Engineer: The target is Caspase recruitment domain-containing protein 19, from Euteleosteomorpha, possibly just one domain of it: MTDLDDYHEQLQKDAHFLCSDQRMDTELVDRLVLQLNRIYPQILSDKEAHRFRNQSVPTKVRLAELLKHLNEKGEESCHEFYRGLHIHAEDIYYSLPSRVRQRGENT

The starting binder is an antibody Fv: VH: QVKLVQSGAEVKKPGASVKVSCKASGYTFTRNPMAWVRQAPGQGLEWIGEIRIKDGKKNYAQKFQGRATMTADTSTSTVYMELSSLRSEDTAVYYCARLSYSDRVMDVWGQGTTVTVSS VL: DIQMTQSPSSLSASVGDRVTITCQASQDILLYLNWYQQKPGKAPKLLIYYAKLLQSGVPSRFSGSGSGTDYTFTISSLQPEDIATYYCQQDLGLPRTFGGGTKVEIK

Modelled complex:
């Protein structure tokens, strides 16, 4: 079995795709932030969630900052982001460069 | 194939302790957390807690905090759950269940271990 | 703790009937809901996760839907082998909590 990328490495590979995909709209991004704030153990504090749901900041900018922040937080935070995508945006989840590659290698 | 095999039935007196084992096979043991769930006779399912095998992090339901202890032995691919200060209401079938790697859902369950607490 | 209220507690239906079970959470669980089947004397078996996704190998007559606090599990055409107790379970918070179960019988 080849080494599988850690979730933070997968997120680095997927970041450009995510920030470019029109389906990553305001509703979805806000829902992902809510999920990260409400899940136990909490990934985003209330203060961080408020920051990333600030409607005066364009959604693409908020998403880019969120992904950078999750990478800095570490593996568990990135993993939880992918769980959120799987549940709330299954079509995007299976379209990701990391998922297309893994499907070909691990199916 | 992924398989969880639990230790056999136990009969205990109130105040004693019980230790149930769950041996995993067919997957990389340290990759997946393991949960423990119990079911009293004729009743529903109750989550006791879970252990993240890779680093030993544990979470217990509050009612079991201080009475339940989960451990893992990576050399034998076995998880243990010990419940102390047993009472008659602890009579139940105790299940181990693997949490799937990506989605953390209880996707594979052991056969269950019946623990009977009676005086 | 997030409480899960499941109804009905039992039901009887004929082979071929559509069966519907509902589950209500004490707070929004963001589609973090699973459904299990437990046949007499057996361990539970995962059928549905993330409210609507079928576990591998689960027949397509089983489905799930819902959002927020209200979720529904459906057997589109009841079969004799579906005699079991069905449980919902939330995955948003710890402790993970289950509904009280629904016993399904063939009349």
């Amino acid at each position: 079995m080849t080494d599988l990328d850690d979730y933070h490495e997968q997120l680095q590979k997927d970041a450009h795709f995510l920030c470019s995909d029109q389906r990553m709209d305001t509703e979805l991004v806000d829902r992902l932030v809510l999920q990260l704030n409400r899940i136990y153990p909490q990934i985003l504090s209330d203060k961080e969630a408020h920051r990333f749901r600030n409607q005066s900041v364009p959604t693409k900018v908020r998403l880019a900052e969120l992904l950078k922040h999750l990478n800095e937080k570490g593996e568990e935070s990135c993993h939880e982001f992918y769980r959120g995508l799987h549940i709330h945006a299954e079509d995007i989840y299976y379209s990701l460069p990391s998922r297309v590659r893994q499907r070909g290698e691990n199916t | 194939q992924v398989k969880l095999v639990q230790s056999g039935a136990e009969v205990k007196k109130p105040g004693a302790s019980v230790k149930v084992s769950c041996k995993a096979s067919g997957y990389t043991f340290t990759r997946n957390p393991m949960a423990w769930v119990r079911q009293a006779p004729g009743q529903g399912l109750e989550w006791i807690g879970e252990i993240r095998i890779k680093d030993g992090k544990k979470n217990y339901a509050q009612k079991f905090q201080g009475r339940a202890t989960m451990t893992a032995d990576t050399s034998t691919s076995t998880v243990y759950m010990e419940l102390s200060s047993l009472r008659s209401e602890d009579t139940a079938v105790y299940y181990c269940a693997r949490l799937s790697y990506s989605d953390r859902v209880m996707d594979v369950w052991g056969q269950g271990t019946t623990v009977t607490v009676s005086s | 703790d997030i409480q899960m209220t499941q109804s009905p507690s039992s039901l009887s239906a004929s082979v071929g009937d559509r069966v519907t079970i509902t589950c209500q959470a004490s707070q929004d669980i963001l589609l973090y809901l699973n459904w299990y089947q437990q046949k007499p004397g057996k361990a539970p078996k995962l059928l549905i996760y993330y409210a609507k996704l079928l576990q591998s190998g689960v027949p397509s007559r089983f489905s799930g839907s819902g959002s927020g606090t209200d979720y529904t599990f459906t057997i589109s055409s009841l079969q004799p082998e579906d005699i079991a107790t069905y449980y919902c379970q939330q995955d948003l918070g710890l402790p993970r909590t289950f509904g009280g179960g629904t016993k399904v019988e063939i009349k």

How does it sit?

Analyst: Structures and binding effects alike are computed here, not measured. Numbering is sequential along each chain; H: and L: mark the binder's heavy and light chains, and unprefixed residues are the target's. CDR-H3, from H:Y101 to H:R104, meets Y7 and the helix carrying H79, E80, R83 and H86, while H:R52 pairs with E76. The light chain covers L34, Q35, R38, I39 and Y40, and reaches across to H86, I87 and E90.

Engineer: The first round has R to Y at position H:52 and L to E at position L:94. What happens?

Analyst: Predicted affinity is essentially unchanged. In CDR-H2, tyrosine gives up the salt bridge to E76 and finds no lasting partner. In CDR-L3, glutamate lies against Y40 as leucine does. The salt bridge may be dispensable, though the mutations could offset each other.

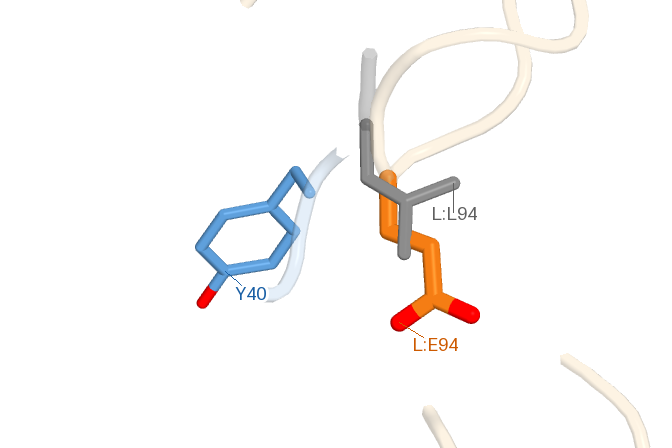
L to E at position L:94 beside Y40, with the old side chain gray, the new one orange and target residues blue. Dashes in these pictures mark polar contacts in a single prediction; the text follows the consensus of the predictions, so the two can differ.

Engineer: What about D to Y at position H:103?

Analyst: That is a far poorer predicted binder. The aspartate hydrogen-bonds to H86 and, through backbone, to R83. With tyrosine, the complex has no reliable modelled arrangement, so the cause is uncertain.

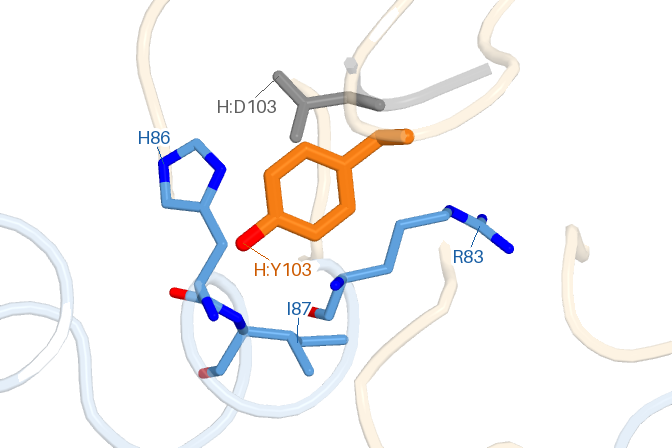
D to Y at position H:103, overlaid on the earlier pose, with R83, H86 and I87.

Engineer: And D to Y at position H:103 together with R to K at position H:104?

Analyst: The predicted effect is strongly negative, again without a trustworthy pose. The reference's arginine pairs with E80 and hydrogen-bonds to H79. Lysine keeps its charge, but since the tyrosine alone does comparable damage, we learn little about lysine.

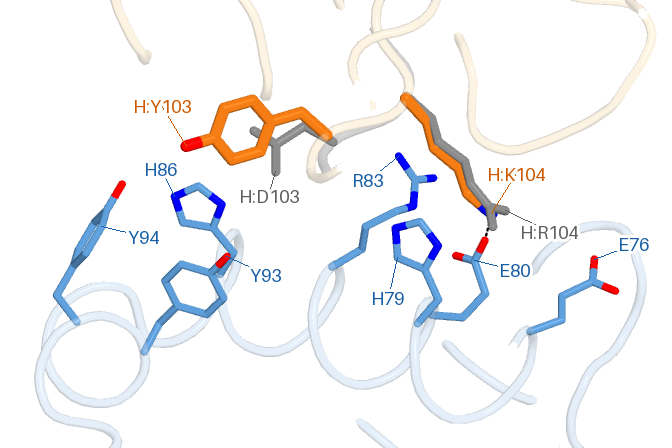
D to Y at position H:103 and R to K at position H:104, with E76, H79, E80, R83 and H86.

Engineer: Next come S to D at position H:102 and L to T at position L:92.

Analyst: These are predicted to stabilize the complex, and the variant becomes the reference. Aspartate keeps serine's hydrogen bonds to Y7 and H79 and adds a salt bridge to R99. In CDR-L3, threonine only grazes I39 and Y40, losing leucine's packing and backbone bond, while L:L30 gains a backbone bond to Q35. The new charge pair is a plausible cause, but neither mutation is isolated.

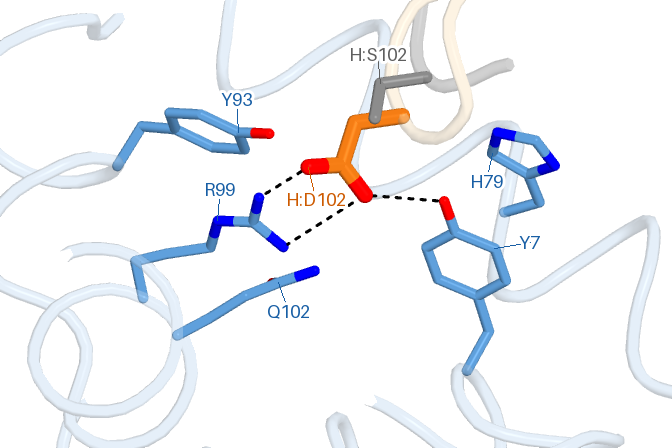
S to D at position H:102, with Y7, H79, Y93 and R99.

Engineer: How do R to L at position H:31 and R to N at position H:104 fare?

Analyst: Predicted affinity stays level. Leucine in CDR-H1 settles against M1 and L4. Asparagine abandons the arginine's salt bridges to E76 and E80, but also removes a positive charge beside R83, and H:K57 picks up E76. Gains and losses may cancel.

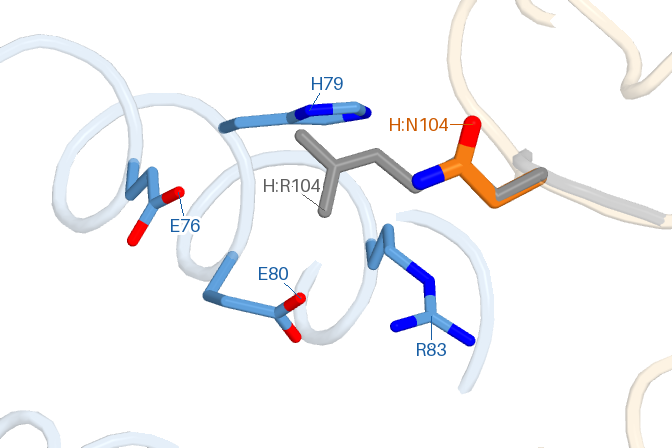
R to N at position H:104, with E76, H79, E80 and R83.

Engineer: What does D to Y at position H:103 do on this reference?

Analyst: Here the predicted effect is neutral. Tyrosine rests on H86 in place of aspartate's hydrogen bonds. H:D102 loses R99, while H:N59 gains a hydrogen bond to Y40. The ring can fit in this background, though the contacts don't explain why.

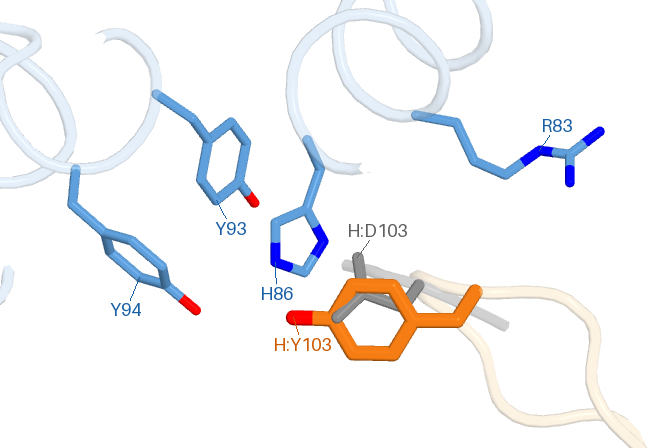
D to Y at position H:103, with R83, H86, Y93 and Y94.

Engineer: And D to E at position H:102?

Analyst: Predicted affinity is lower. Glutamate retains the R99 salt bridge and the backbone bond to H79, but hydrogen-bonds to Y93 instead of Y7. The charge is identical, so the extra methylene probably places the carboxylate less well.

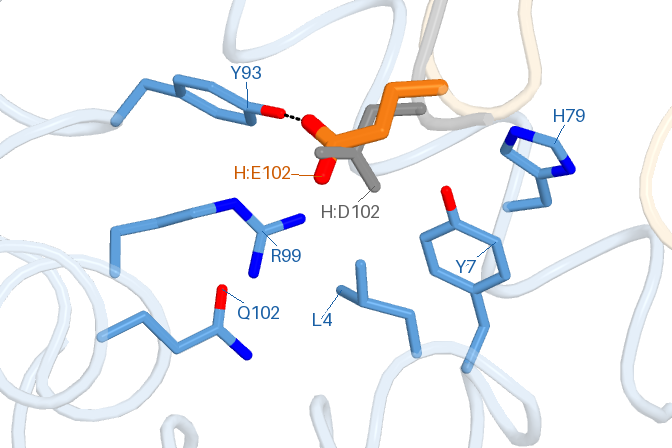
D to E at position H:102, with Y7, H79, Y93 and R99.

Engineer: This round pairs Y to F at position H:101 with Y to W at position L:49.

Analyst: The pair is predicted to destabilize the complex. Phenylalanine shifts from Y7 to D5. Tryptophan, in the framework, leans on H86 as tyrosine does, but nearby L:L53 loses its contact with that histidine. The larger ring may crowd its neighbor, though this round cannot separate the mutations.

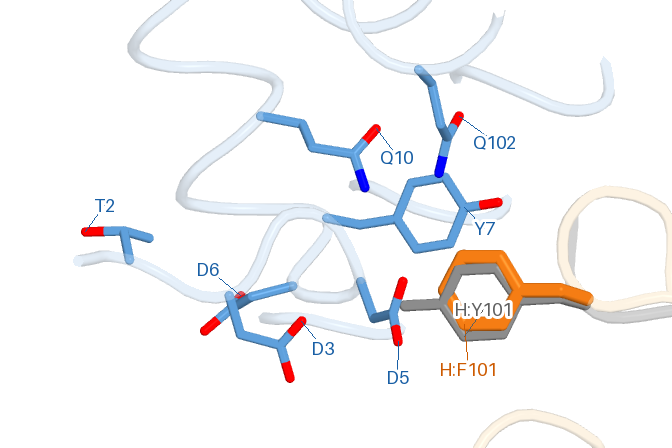
Y to F at position H:101, with D5, D6, Y7 and Q10.

Engineer: What follows from R to H at position H:52 and D to G at position L:91?

Analyst: Predicted affinity falls sharply, and no dependable pose emerges. In the reference, the arginine pairs with E76, while the aspartate hardly reaches R83. Glycine might loosen CDR-L3, but either mutation could be responsible.

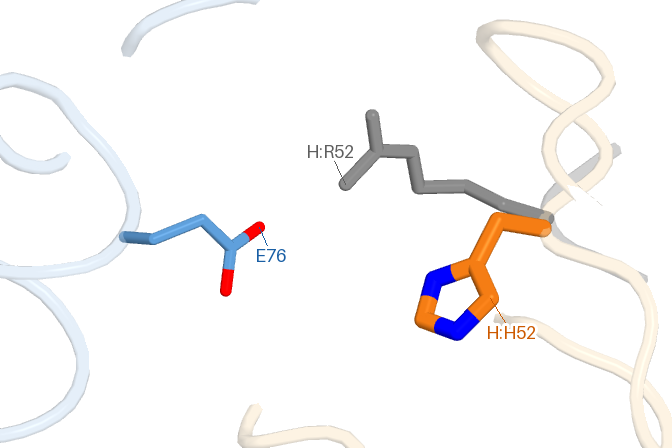
R to H at position H:52, overlaid on the earlier pose, with E76.

Engineer: How about L to P at position L:30?

Analyst: It makes no real difference to predicted binding. Proline preserves this CDR-L1 position's backbone bond to Q35 and its packing against Q35, R38 and I39, so a compact nonpolar ring seems sufficient. The salt bridge from H:R52 to E76 disappears without evident cost.

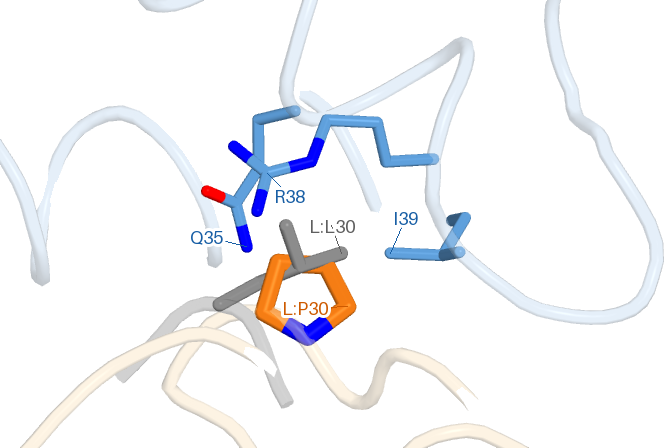
L to P at position L:30, with Q35, R38 and I39.

Engineer: And Y to F at position H:101 by itself?

Analyst: That is neither a better nor a poorer predicted binder. Phenylalanine stays on Y7, also touches D5, and makes a backbone bond to H79. The hydroxyl looks unnecessary here, so the earlier paired loss points to the tryptophan at L:49, alone or in combination.

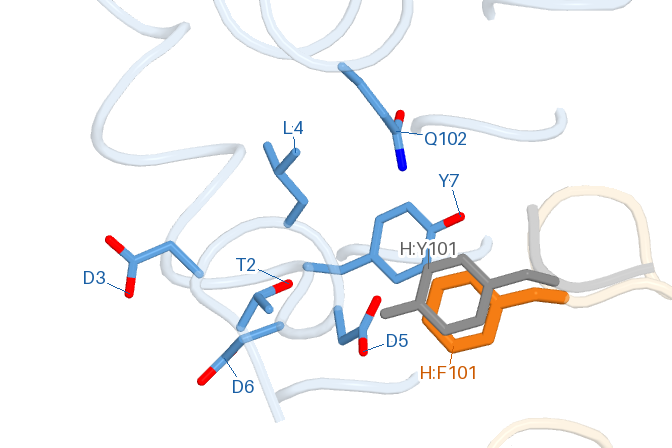
Y to F at position H:101, with L4, D5 and Y7.

Engineer: What does R to D at position H:104 give?

Analyst: A better predicted binder, which becomes the reference. Aspartate only brushes H79, surrendering the salt bridges to E76 and E80. However, the like-charge pairing with R83 goes, H:R31 and H:Y101 pack against L4, and H:Y101 hydrogen-bonds to Q10. Relief of repulsion may help, but asparagine also removes the positive charge, with no gain in its paired round. The negative charge or the resettled loop may matter too.

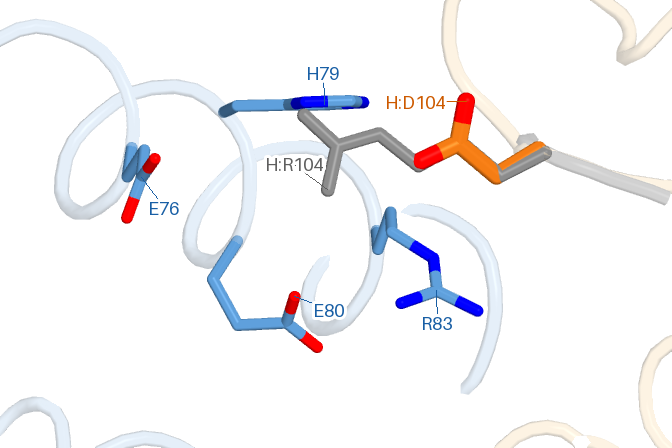
R to D at position H:104, with E76, H79, E80 and R83.

Engineer: Now R to Y at position H:52 with Y to W at position H:101?

Analyst: The predicted effect is negative. Tyrosine again loses E76. Tryptophan moves to R99 and Q102, leaving behind the contacts with L4, Y7 and Q10. Since tyrosine at H:52 is tolerated in the first round, I suspect the bulkier ring at H:101, without proof.

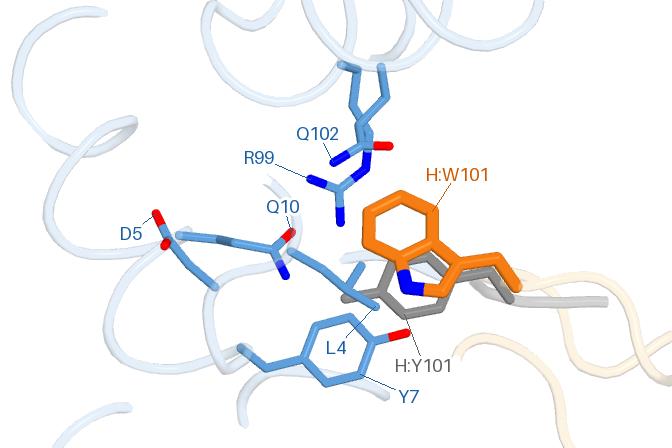
Y to W at position H:101, with L4, Y7, Q10, R99 and Q102.

Engineer: What about G to Q at position L:93?

Analyst: Predicted affinity is higher, and this mutation joins the reference. Glycine, lacking a side chain, scarcely meets Y40. Glutamine lies against that tyrosine, probably burying surface that was unused.

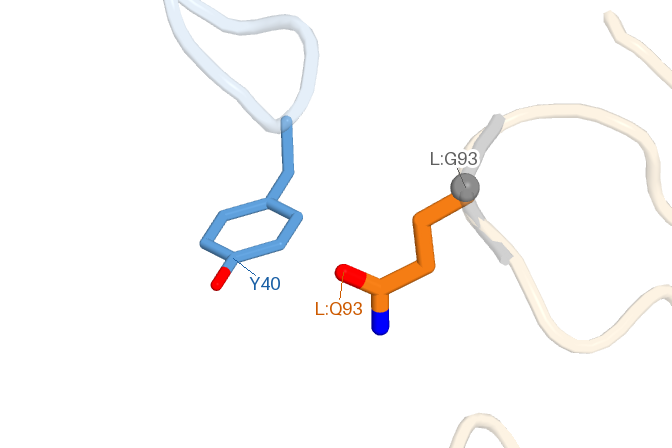
G to Q at position L:93, with Y40.

Engineer: And T to L at position L:92, restoring the starting residue?

Analyst: It is a poorer predicted binder. Leucine regains its packing on I39, though not the backbone bond to Y40, and L:D28 gains a salt bridge to R38. Those contacts look favorable and don't account for the loss.

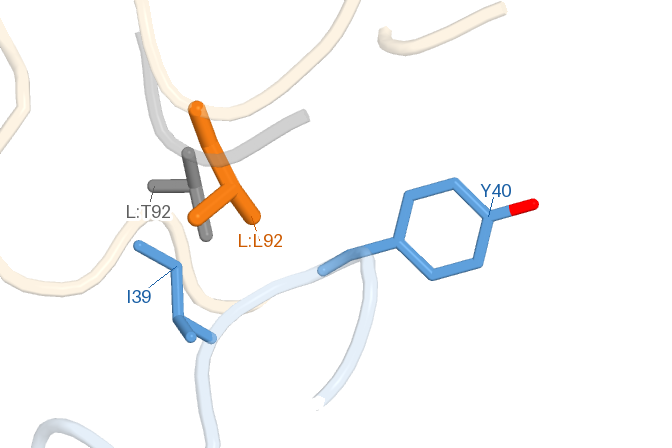
T to L at position L:92, with I39 and Y40.

Engineer: How does D to Y at position H:103 fare in the present background?

Analyst: It is predicted to destabilize the complex severely. No credible pose replaces the one where aspartate bonds to R83 and H86. Tyrosine's effect seems to depend on its surroundings, and it brings no gain in any background tried.

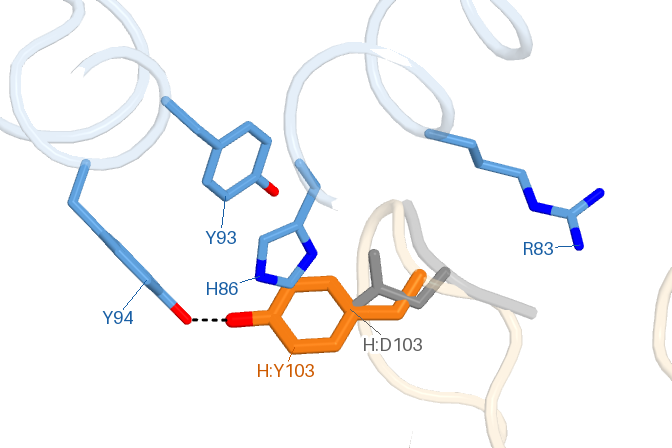
D to Y at position H:103, with R83, H86, Y93 and Y94.

Engineer: Then Y to N at position L:32 together with T to L at position L:92?

Analyst: The predicted effect is positive, making this the reference. In CDR-L1, asparagine keeps the hydrogen bond to Q35, trades the one to E80 for R83, and drops tyrosine's packing on I39 and R83. Leucine now packs against R38 and I39 and recovers the backbone bond to Y40, while L:Q93 bonds to the backbone of R38. These changes apparently outweigh H:R52 losing E76 and H:Y101 losing Q10 and its packing on Y7. Leucine alone lowers predicted affinity, so the smaller asparagine may give it room; asparagine alone is untested.

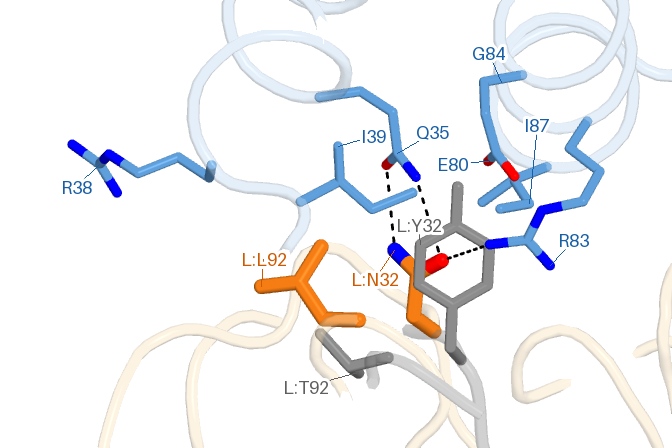
Y to N at position L:32 and T to L at position L:92, with Q35, R38, I39, E80 and R83.

Engineer: Which design comes out best overall?

Analyst: That one, a far better predicted binder than the start, with a confidently modelled interface: VH: QVKLVQSGAEVKKPGASVKVSCKASGYTFTRNPMAWVRQAPGQGLEWIGEIRIKDGKKNYAQKFQGRATMTADTSTSTVYMELSSLRSEDTAVYYCARLSYDDDVMDVWGQGTTVTVSS VL: DIQMTQSPSSLSASVGDRVTITCQASQDILLNLNWYQQKPGKAPKLLIYYAKLLQSGVPSRFSGSGSGTDYTFTISSLQPEDIATYYCQQDLQLPRTFGGGTKVEIK

It carries H:D102, H:D104, L:N32 and L:Q93, with L:92 back at its original leucine.

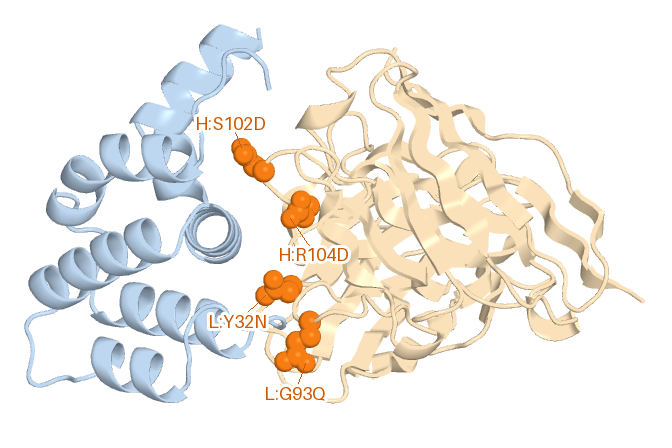
The whole final complex, with the target pale blue, the binder pale orange and side chains that differ from the start as orange spheres.

Engineer: So what does this target want from a binder?

Analyst: The predictions favor short acidic side chains in CDR-H3: aspartate at H:102 for Y7 and R99, at H:103 for R83 and H86, and at H:104 in place of arginine, despite nearby E80. H:101 suits tyrosine or phenylalanine near L4 and Y7.

On the light chain, they favor small, polar asparagine at L:32 for Q35 and R83, combined with leucine at L:92 against R38 and I39, and glutamine at L:93 on Y40. Leucine or proline serves at L:30, while L:L31, L:Y50 and L:L53 supply packing around H86 and I87.

They disfavor tyrosine at H:103, glutamate at H:102, and leucine at L:92 while L:32 is tyrosine and L:93 glutamine. Tryptophan at H:101 or L:49, and histidine at H:52 with glycine at L:91, are suspect on paired evidence only. Side-chain size and neighbors appear to matter more than keeping every salt bridge.